Substitutions in a nanobody against a Blastococcus mobilis DUF4352 protein

The starting design was a 115-residue nanobody that sat against the DUF4352 domain-containing protein of Blastococcus mobilis, using a face of its framework as well as its CDRs. All structures here were predicted, and all outcomes were computed from them rather than measured.

Target sequence: MRRQALVTAVAALLLAGCGNDDGDAGTSPGAAASASDECVGYGCSDEQDADLLKREAEAYTASVTEPEGNFVEFPDGLKVTIVSLAVPDPEVFRQQADGEQPLVLTTRWENTSAEPIEFADYDTTNARLLSGPNGFQADHYAVGGPDTELPARLVPGTTFDYKIYYSVPDPSELELVFNPNPEVYLDFTFTDVETLL

Starting nanobody: QVQLQESGGGLVQPGGSLRLSCAASGSISSLNTVGWYRQPPGKQREWVATITLKGTLFYADSVKGRFAISRDNAKNTVYLQMNDLKPEDTAVYYCNARLGRVSSWGQGTQVTVSS

The predicted pose of the binder on its target:
């Protein structure tokens, strides 16, 4: 029978009693317990998991104005802290676009795990700064100098600082969508970033 | 629930001055970062100036040196002092403030610079 519980819409909803579709990463087949409660993240049914996805989305966002809202710790123990957002030194960043405000974001990276984290596939241009009430993405600039290149790896218990430079058309409202490796992490969004200025 | 109200617009000759006010009312106790925007006739709204929570000031190049933004926390009001006004400053001026995850806009105040 097709999903005609949808068509007959009504008393013949015997097949429509199942509102949860299984994802590839998880299984929620027979034992009704397996799919709905344990299916989180990638591979879940989007319609039946809306509450789980909402809780996941809330777990991947923080306001920098709240206690502990200025960092993210990823599951592999990579911790990244937003140290500051500021107007850069004119000597370092003097060729910005007309009509836009140059800003520098300073981040601190720490490995809280027991294993080295290798950065070969990491890309910090995935740190997207959204500008103004409409959230237009600010352009990145490549700037030579200290703290502008990732090391090859981060050994356990060590830190380094990393600076990201932006050309910002509207500094009134800023959100940072941070994900240095989409193959490994989900996006983390910092809100209220303009309050650091 | 929270309302922003602009005031202080009007008709002024080139070279004149106006001071706009952005006042919050309702249930909030203070403004955070406030941006001023303007919409010239027939054009899209454009950013003008910002005062951040920490008091850092930003200006669009077209108004730098002529406009000054300030805050009076006791009155929960942000001001835009506009000096040396030019015909191209003619626009509806809006203030915007972030309230949680949502931006709030005022209704706007008309500024007309004409001889």
């Amino acid at each position: 029978m097709r999903r005609q519980a949808l068509v007959t819409a009504v008393a013949a909803l015997l097949l429509a009693g199942c509102g949860n579709d299984d994802g590839d990463a998880g299984t929620s087949p027979g034992a009704a317990a397996s799919a709905s409660d344990e299916c989180v993240g990638y591979g879940c049914s989007d319609e039946q998991d809306a509450d789980l996805l909402k809780r996941e989305a809330e777990a991947y966002t923080a306001s920098v104005t709240e206690p502990e809202g200025n960092f993210v710790e990823f599951p592999d123990g990579l911790k990244v802290t937003i140290v500051s957002l500021a107007v850069p030194d004119p000597e370092v960043f003097r060729q910005q676009a007309d009509g836009e405000q140059p800003l520098v974001l300073t981040t601190r990276w720490e490995n809280t795990s027991a294993e080295p984290i290798e950065f070969a596939d990491y890309d910090t241009t995935n740190a997207r700064l959204l500008s103004g009430p409409n959230g237009f993405q600010a352009d990145h600039y490549a700037v030579g100098g200290p703290d502008t290149e990732l090391p090859a790896r981060l050994v356990p218990g060590t830190t380094f600082d990393y600076k990201i430079y932006y050309s910002v058309p509207d500094p009134s409202e800023l959100e940072l969508v941070f994900n240095p490796n989409p193959e490994v992490y989900l996006d983390f969004t910092f809100t209220d970033v303009e309050t650091l200025l | 629930q929270v309302q922003l109200q602009e005031s202080g617009g009007g008709l002024v000759q080139p070279g004149g001055s106006l001071r706009l006010s952005c006042a919050a009312s309702g249930s909030i106790s203070s403004l955070n970062t406030v941006g001023w925007y303007r919409q010239p006739p027939g054009k899209q709204r454009e950013w003008v100036a910002t005062i951040t929570l920490k008091g850092t000031l930003f200006y669009a190049d077209s108004v730098k040196g002529r406009f000054a933004i300030s805050r009076d926390n006791a009155k929960n009001t942000v001001y835009l002092q506009m000096n040396d006004l030019k015909p191209e400053d003619t626009a509806v001026y809006y203030c915007n403030a972030r309230l949680g995850r949502v931006s709030s806009w005022g209704q706007g105040t008309q500024v007309t610079v004409s001889s």

Numbering runs sequentially along each chain, not by an antibody scheme, and residues belong to the nanobody unless assigned to the target. CDR2 covered the target's C-terminal Thr195, Leu196 and Leu197, with Phe58 in a mostly hydrophobic patch alongside. Framework residues Tyr37, Trp47 and Trp105 lay across target Pro133, Asp170 and Pro171. CDR1 and CDR3 faced an acidic cluster made of target Glu173, Asp192 and Glu194. Each mutant was built on and compared with the parent, the best design up to that point.

The first mutant combined L53G, F58A and R101S. Leu53 had rested on target Thr195, Phe58 on target Val87, Gln101, Leu103, Pro171 and Leu197, and Arg101 had grazed target Thr191. Predicted affinity decreased. The mutant could not be placed reliably, plausibly because removing two large hydrophobic side chains left CDR2 little to grip with.

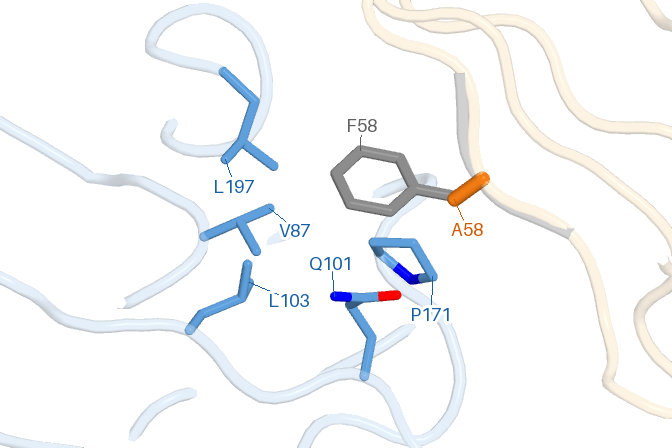
F58A overlaid on the parent's pose, with the old side chain gray, the new one orange, and target Val87, Gln101, Leu103, Pro171 and Leu197 blue. Dashes in these pictures mark polar contacts in a single prediction; some don't hold up in repeat predictions, and the text doesn't count them.

Next came T33D, T52G and G100Y. Thr33 had touched target Ser172 and Glu194, Thr52 had hydrogen-bonded to the backbone of target Leu197, and Gly100 had no steady partner. The set was predicted to be damaging, and no clear pose emerged. A carboxylate beside the acidic cluster and the loss of the Thr52 hydroxyl were both likely liabilities.

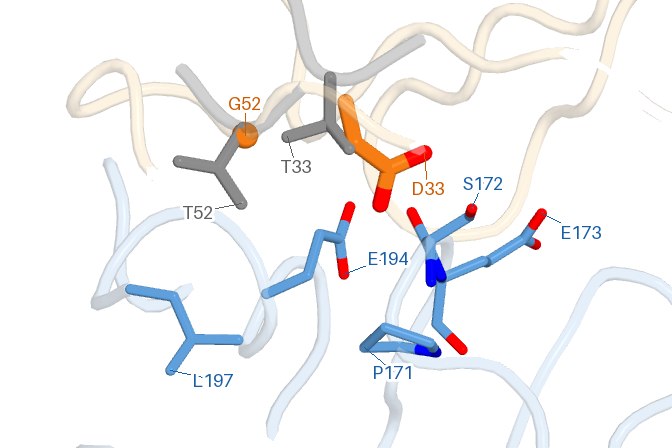
T33D and T52G overlaid on the parent's pose, near target Ser172, Glu194 and Leu197.

T50S, L53Q and T56R altered a hydrogen-bond partner of target Ser172, the leucine on target Thr195, and a threonine brushing target Leu197. This mutant was expected to be a weaker binder. Its placement was uncertain, though the more polar CDR2 may have suited the target's leucine-rich end poorly.

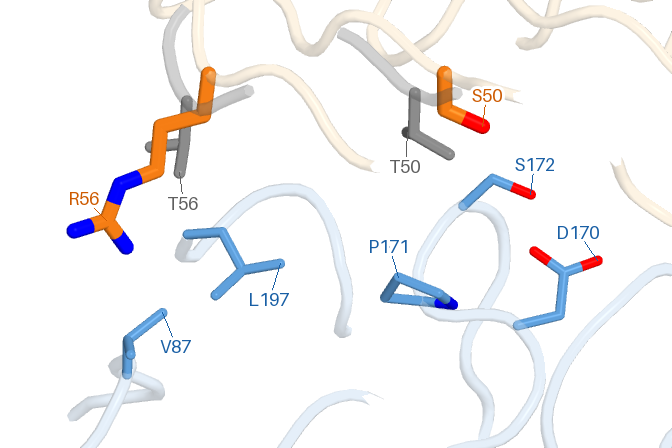
T50S and T56R with target Val87, Ser172 and Leu197.

In the mutant carrying T33R, K54M and R101Q, the old threonine had met target Ser172 and Glu194, and the arginine had skimmed target Thr191. Lys54 had lain along target Leu196 and Leu197, hydrogen-bonding to the former's backbone. The result was inferior by the score, with no dependable pose. Arginine may have crowded position 33, and methionine could not replace the lysine's hydrogen bond.

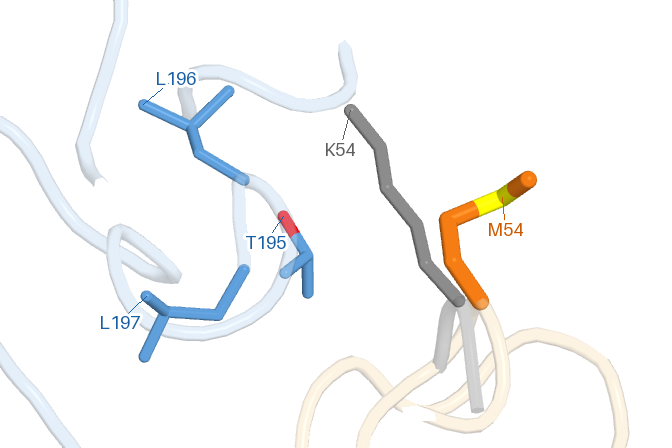
K54M overlaid on the parent's pose, beside target Thr195, Leu196 and Leu197.

L53I alone reshaped the side chain resting on target Thr195. Predicted affinity increased, and this became the parent. Ile53 kept the contact, while Asn32 gained hydrogen bonds to target Asp192 and Glu194, and Thr50 and Ser103 lost theirs to target Ser172 and Glu173. Beta branching perhaps shifted how the neighbouring loops settled.

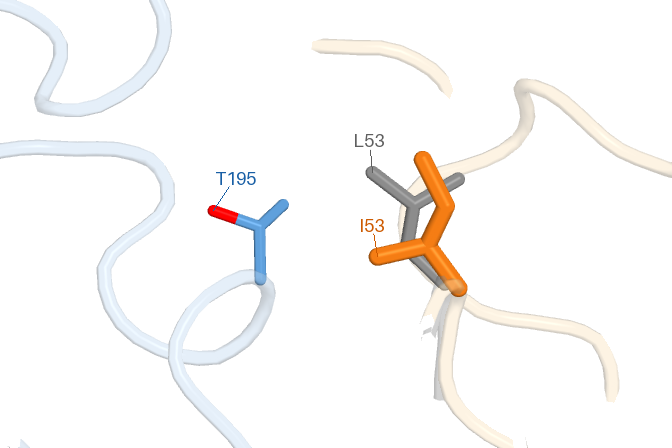
L53I beside target Thr195.

K54F put a ring in place of the lysine that lay on target Leu196 and Leu197. Predicted affinity fell sharply, and the nanobody had no convincing placement. Despite those hydrophobic neighbours, the position seemed to need lysine's flexibility or its hydrogen bond to the target backbone.

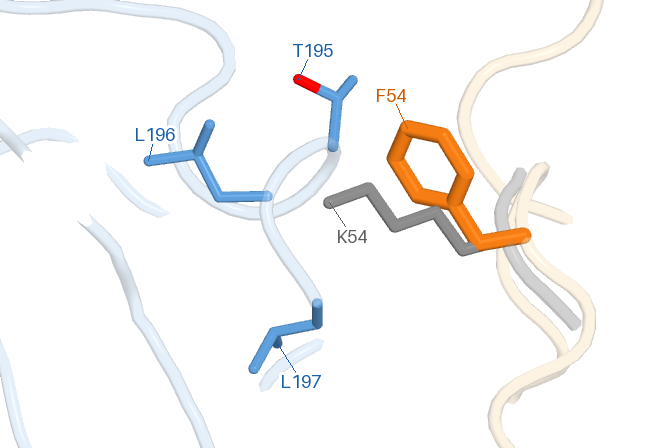
K54F overlaid on the parent's pose, with target Thr195, Leu196 and Leu197.

F58Y, G100Y and R101Y introduced three tyrosines. In this parent Phe58 filled the hydrophobic patch, Gly100 just reached target Asp192, and Arg101 formed a salt bridge with target Glu175. The mutant was expected to be a much weaker binder. No pose could be trusted, but a buried hydroxyl at 58 or the lost charge at 101 could have contributed.

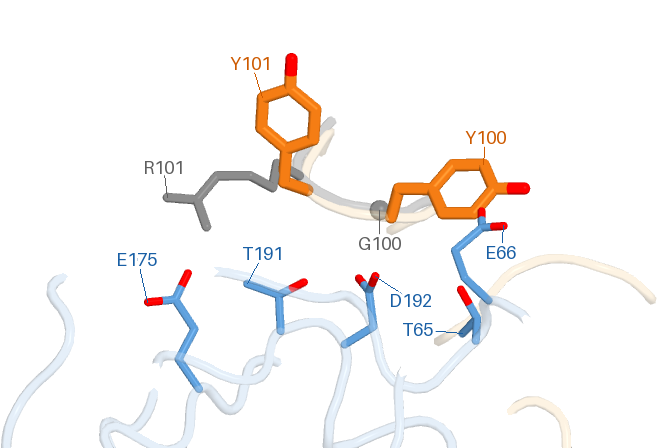
R101Y and G100Y overlaid on the parent's pose, near target Glu66, Glu175 and Asp192.

T50Y, K54Y and F58I changed the residues on target Ser172, the target's terminal leucines and the hydrophobic patch, respectively. They were predicted to be damaging. The nanobody moved elsewhere, with Tyr50 on target Leu52, Ile58 on target Arg55 and Glu56, and Tyr54 among target Tyr60, Val72, Phe74 and Phe188. Presumably the remodelled CDR2 no longer fitted its original site.

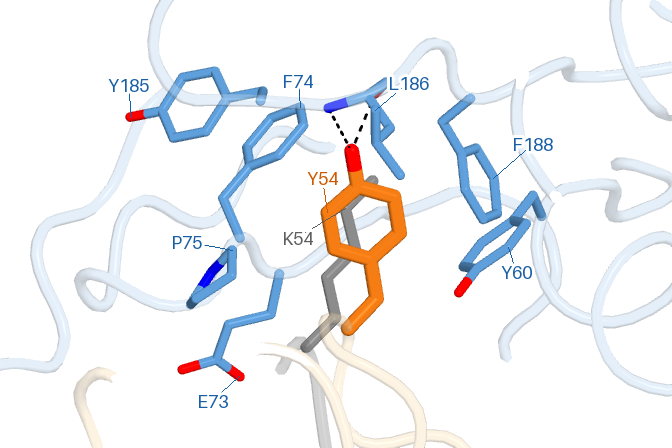
K54Y with the parent overlaid on the mutant's pose, near target Tyr60, Phe74, Leu186 and Phe188.

T52V, R98Y and R101Y replaced the threonine bonded to the backbone of target Leu197 and the arginines paired with target Glu173 and Glu175. This was far inferior by the score, and its position was unresolved. Valine lacks the hydroxyl and tyrosine the charge, so several polar anchors probably went at once.

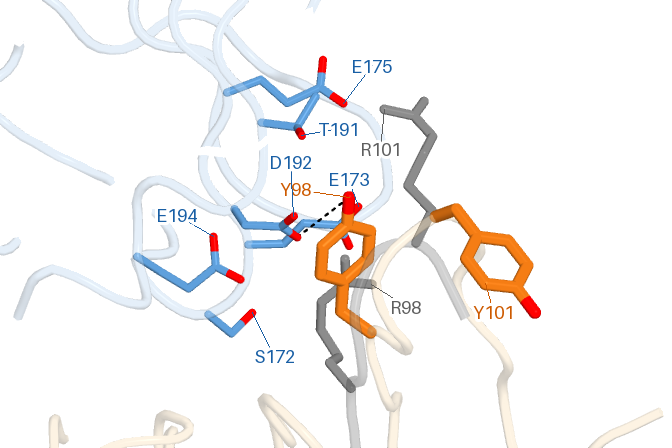
R98Y and R101Y with target Glu173, Glu175, Asp192 and Glu194.

I28V, R98K and S103R followed. Of the old residues only Arg98 had a steady partner, target Glu173. Predicted affinity increased greatly, and all three substitutions were carried forward. Lys98 paired with target Asp192 and Arg103 with target Glu173 and Glu194. Arg101 also reached target Glu66 and Thr50 regained its hydrogen bond, although Asn32 lost its two. Spreading more positive charge across the acidic cluster was the likely benefit, but no substitution was isolated here.

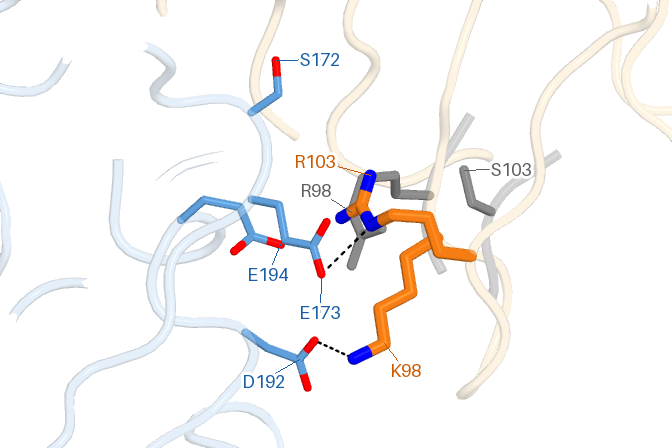
R98K and S103R with target Glu173, Asp192 and Glu194.

The next mutant carried T33S, I53K and K98R, where Thr33 had touched target Ser172 and Glu194, Ile53 target Thr195, and Lys98 target Asp192. It was predicted to be severely damaging. Ser33 bonded to the backbone of target Ser172, Asn32 recovered its hydrogen bonds, and Arg98 made salt bridges across the cluster, but Lys53 held nothing steadily. Lost packing at 53 may have outweighed those polar gains.

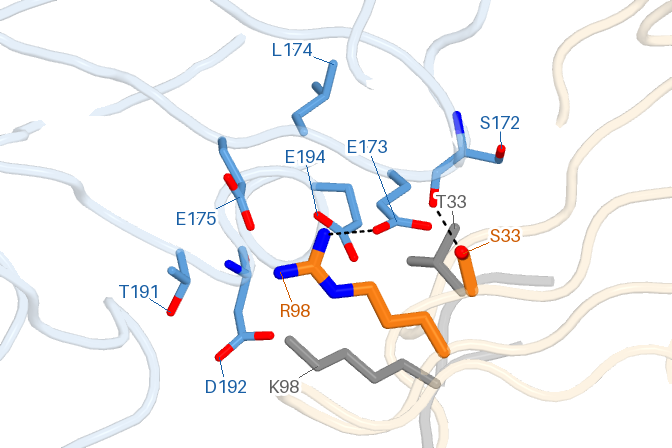
K98R and T33S with target Ser172, Glu173, Glu175, Asp192 and Glu194.

T33V, T50A and I53F replaced both threonines on target Ser172 and the isoleucine on target Thr195. Predicted affinity dropped steeply, leaving no reliable model of the complex. The target serine may have needed polar neighbours, or phenylalanine may have been too bulky at 53.

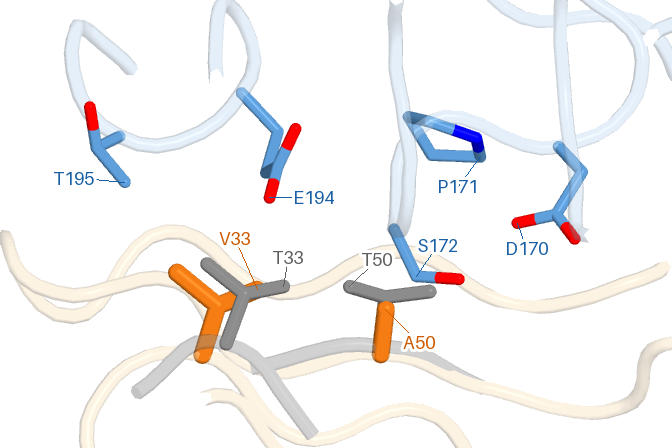
T33V and T50A around target Pro171, Ser172 and Glu194.

R103L changed only the arginine bridging target Glu173 and Glu194. The mutant was expected to be a far weaker binder. Leu103 leaned on target Pro133 instead, and Arg101 let go of target Glu66. Hydrophobic packing was apparently a poor exchange for positive charge at 103.

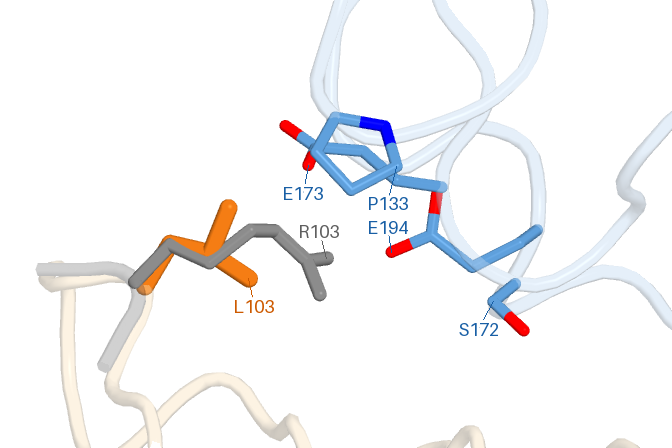
R103L with target Pro133, Glu173 and Glu194.

S29A altered a CDR1 serine with no lasting target contact. It was predicted to be tolerated, with essentially no change, and the parent was kept. Ala29 found no partner either. The salt bridge from Arg101 to target Glu66 disappeared here too, suggesting that it mattered little.

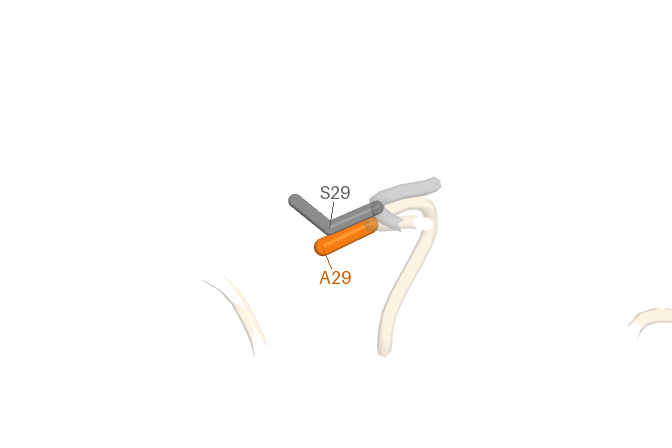
S29A, with no target residue near enough to draw.

L31F, T33S and L57E changed two residues without steady contacts and the threonine on target Ser172 and Glu194. The combination was predicted to be advantageous and became the parent. Phe31 and Glu57 stayed unengaged, Ser33 bonded to the backbone of target Ser172, and Asn32 again bonded to target Asp192 and Glu194, while Thr50 lost its hydrogen bond. The smaller serine may have let CDR1 settle closer, since both T33S mutants showed these gains, but its own effect was never separated out.

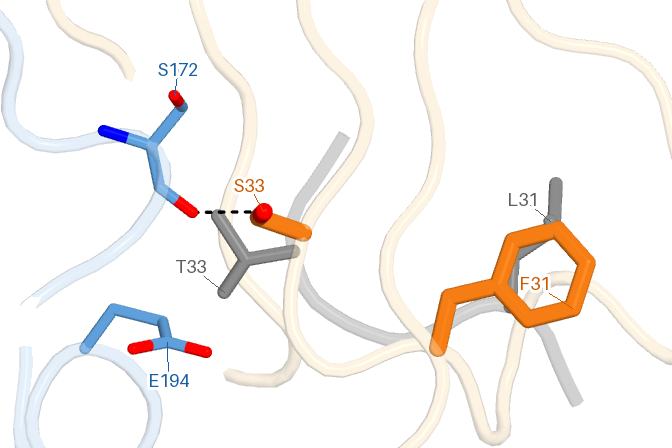
T33S and L31F with target Ser172 and Glu194.

N32T, Y59W and G100F were then combined. Asn32 had bonded to target Asp192 and Glu194, the Tyr59 backbone to target Gln101, and Gly100 had grazed target Asp192. The mutant was markedly inferior by the score. Trp59 kept the backbone bond and Phe100 had no stable contact, while Thr32 retained only packing against target Thr195. Losing the asparagine's hydrogen bonds was the most visible candidate cause.

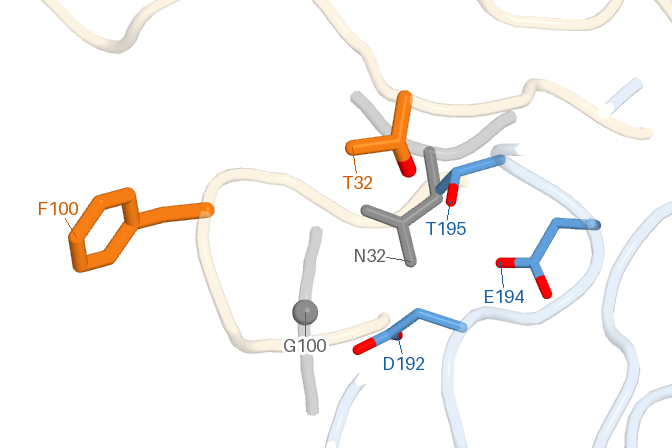
N32T and G100F with target Asp192, Glu194 and Thr195.

I53R, F58L and K98R replaced the isoleucine on target Thr195, the ring in the hydrophobic patch, and the lysine now bridging target Asp192 and Glu194. Predicted affinity decreased greatly. Arg98 kept those bridges and added target Glu173, but Arg53 made only glancing contacts and Leu58 fell short of target Val87, Leu103 and Leu197. Tyr37 and Trp105 also left target Pro133. Again, extra ion pairing seemed unable to compensate for poorer packing.

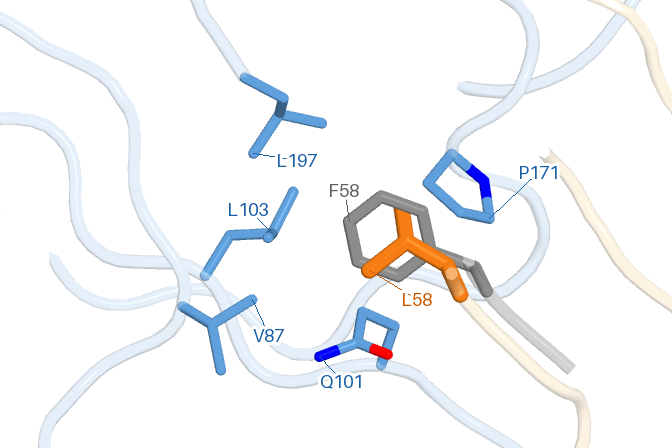
F58L with target Val87, Gln101, Leu103, Pro171 and Leu197.

The best design overall carried I28V, L31F, T33S, L53I, L57E, R98K and S103R. Its interface was confidently modelled, and it was expected to be a much stronger binder than the starting nanobody.

Final sequence: QVQLQESGGGLVQPGGSLRLSCAASGSVSSFNSVGWYRQPPGKQREWVATITIKGTEFYADSVKGRFAISRDNAKNTVYLQMNDLKPEDTAVYYCNAKLGRVRSWGQGTQVTVSS

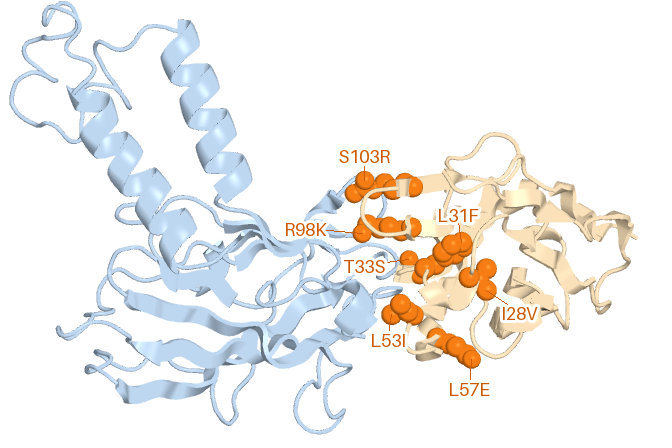
The final complex, with the target pale blue, the nanobody pale orange, and side chains differing from the start as orange spheres.

Taken together, the predictions favored close packing around the target's C terminus and positive charge against its acidic cluster. For packing, that meant Phe58 in the hydrophobic patch and Ile53 on target Thr195, with Thr52 and Lys54 hydrogen-bonding to the target backbone. At the cluster it meant Arg103 and Lys98, supported by Asn32, with small hydroxyl-bearing residues at 33 and 50 beside target Ser172. The aromatic Tyr37, Trp47 and Trp105 covered the target's prolines but were never varied.

The evidence was cleanest for isoleucine over leucine at 53, lysine over phenylalanine at 54, and arginine over leucine at 103. The combined mutants argued more tentatively against replacing Phe58 or Asn32, removing the Thr52 hydroxyl, putting charge at 33 or 53, adding aromatics at 100 or 101, and trading CDR2 packing for more salt bridges.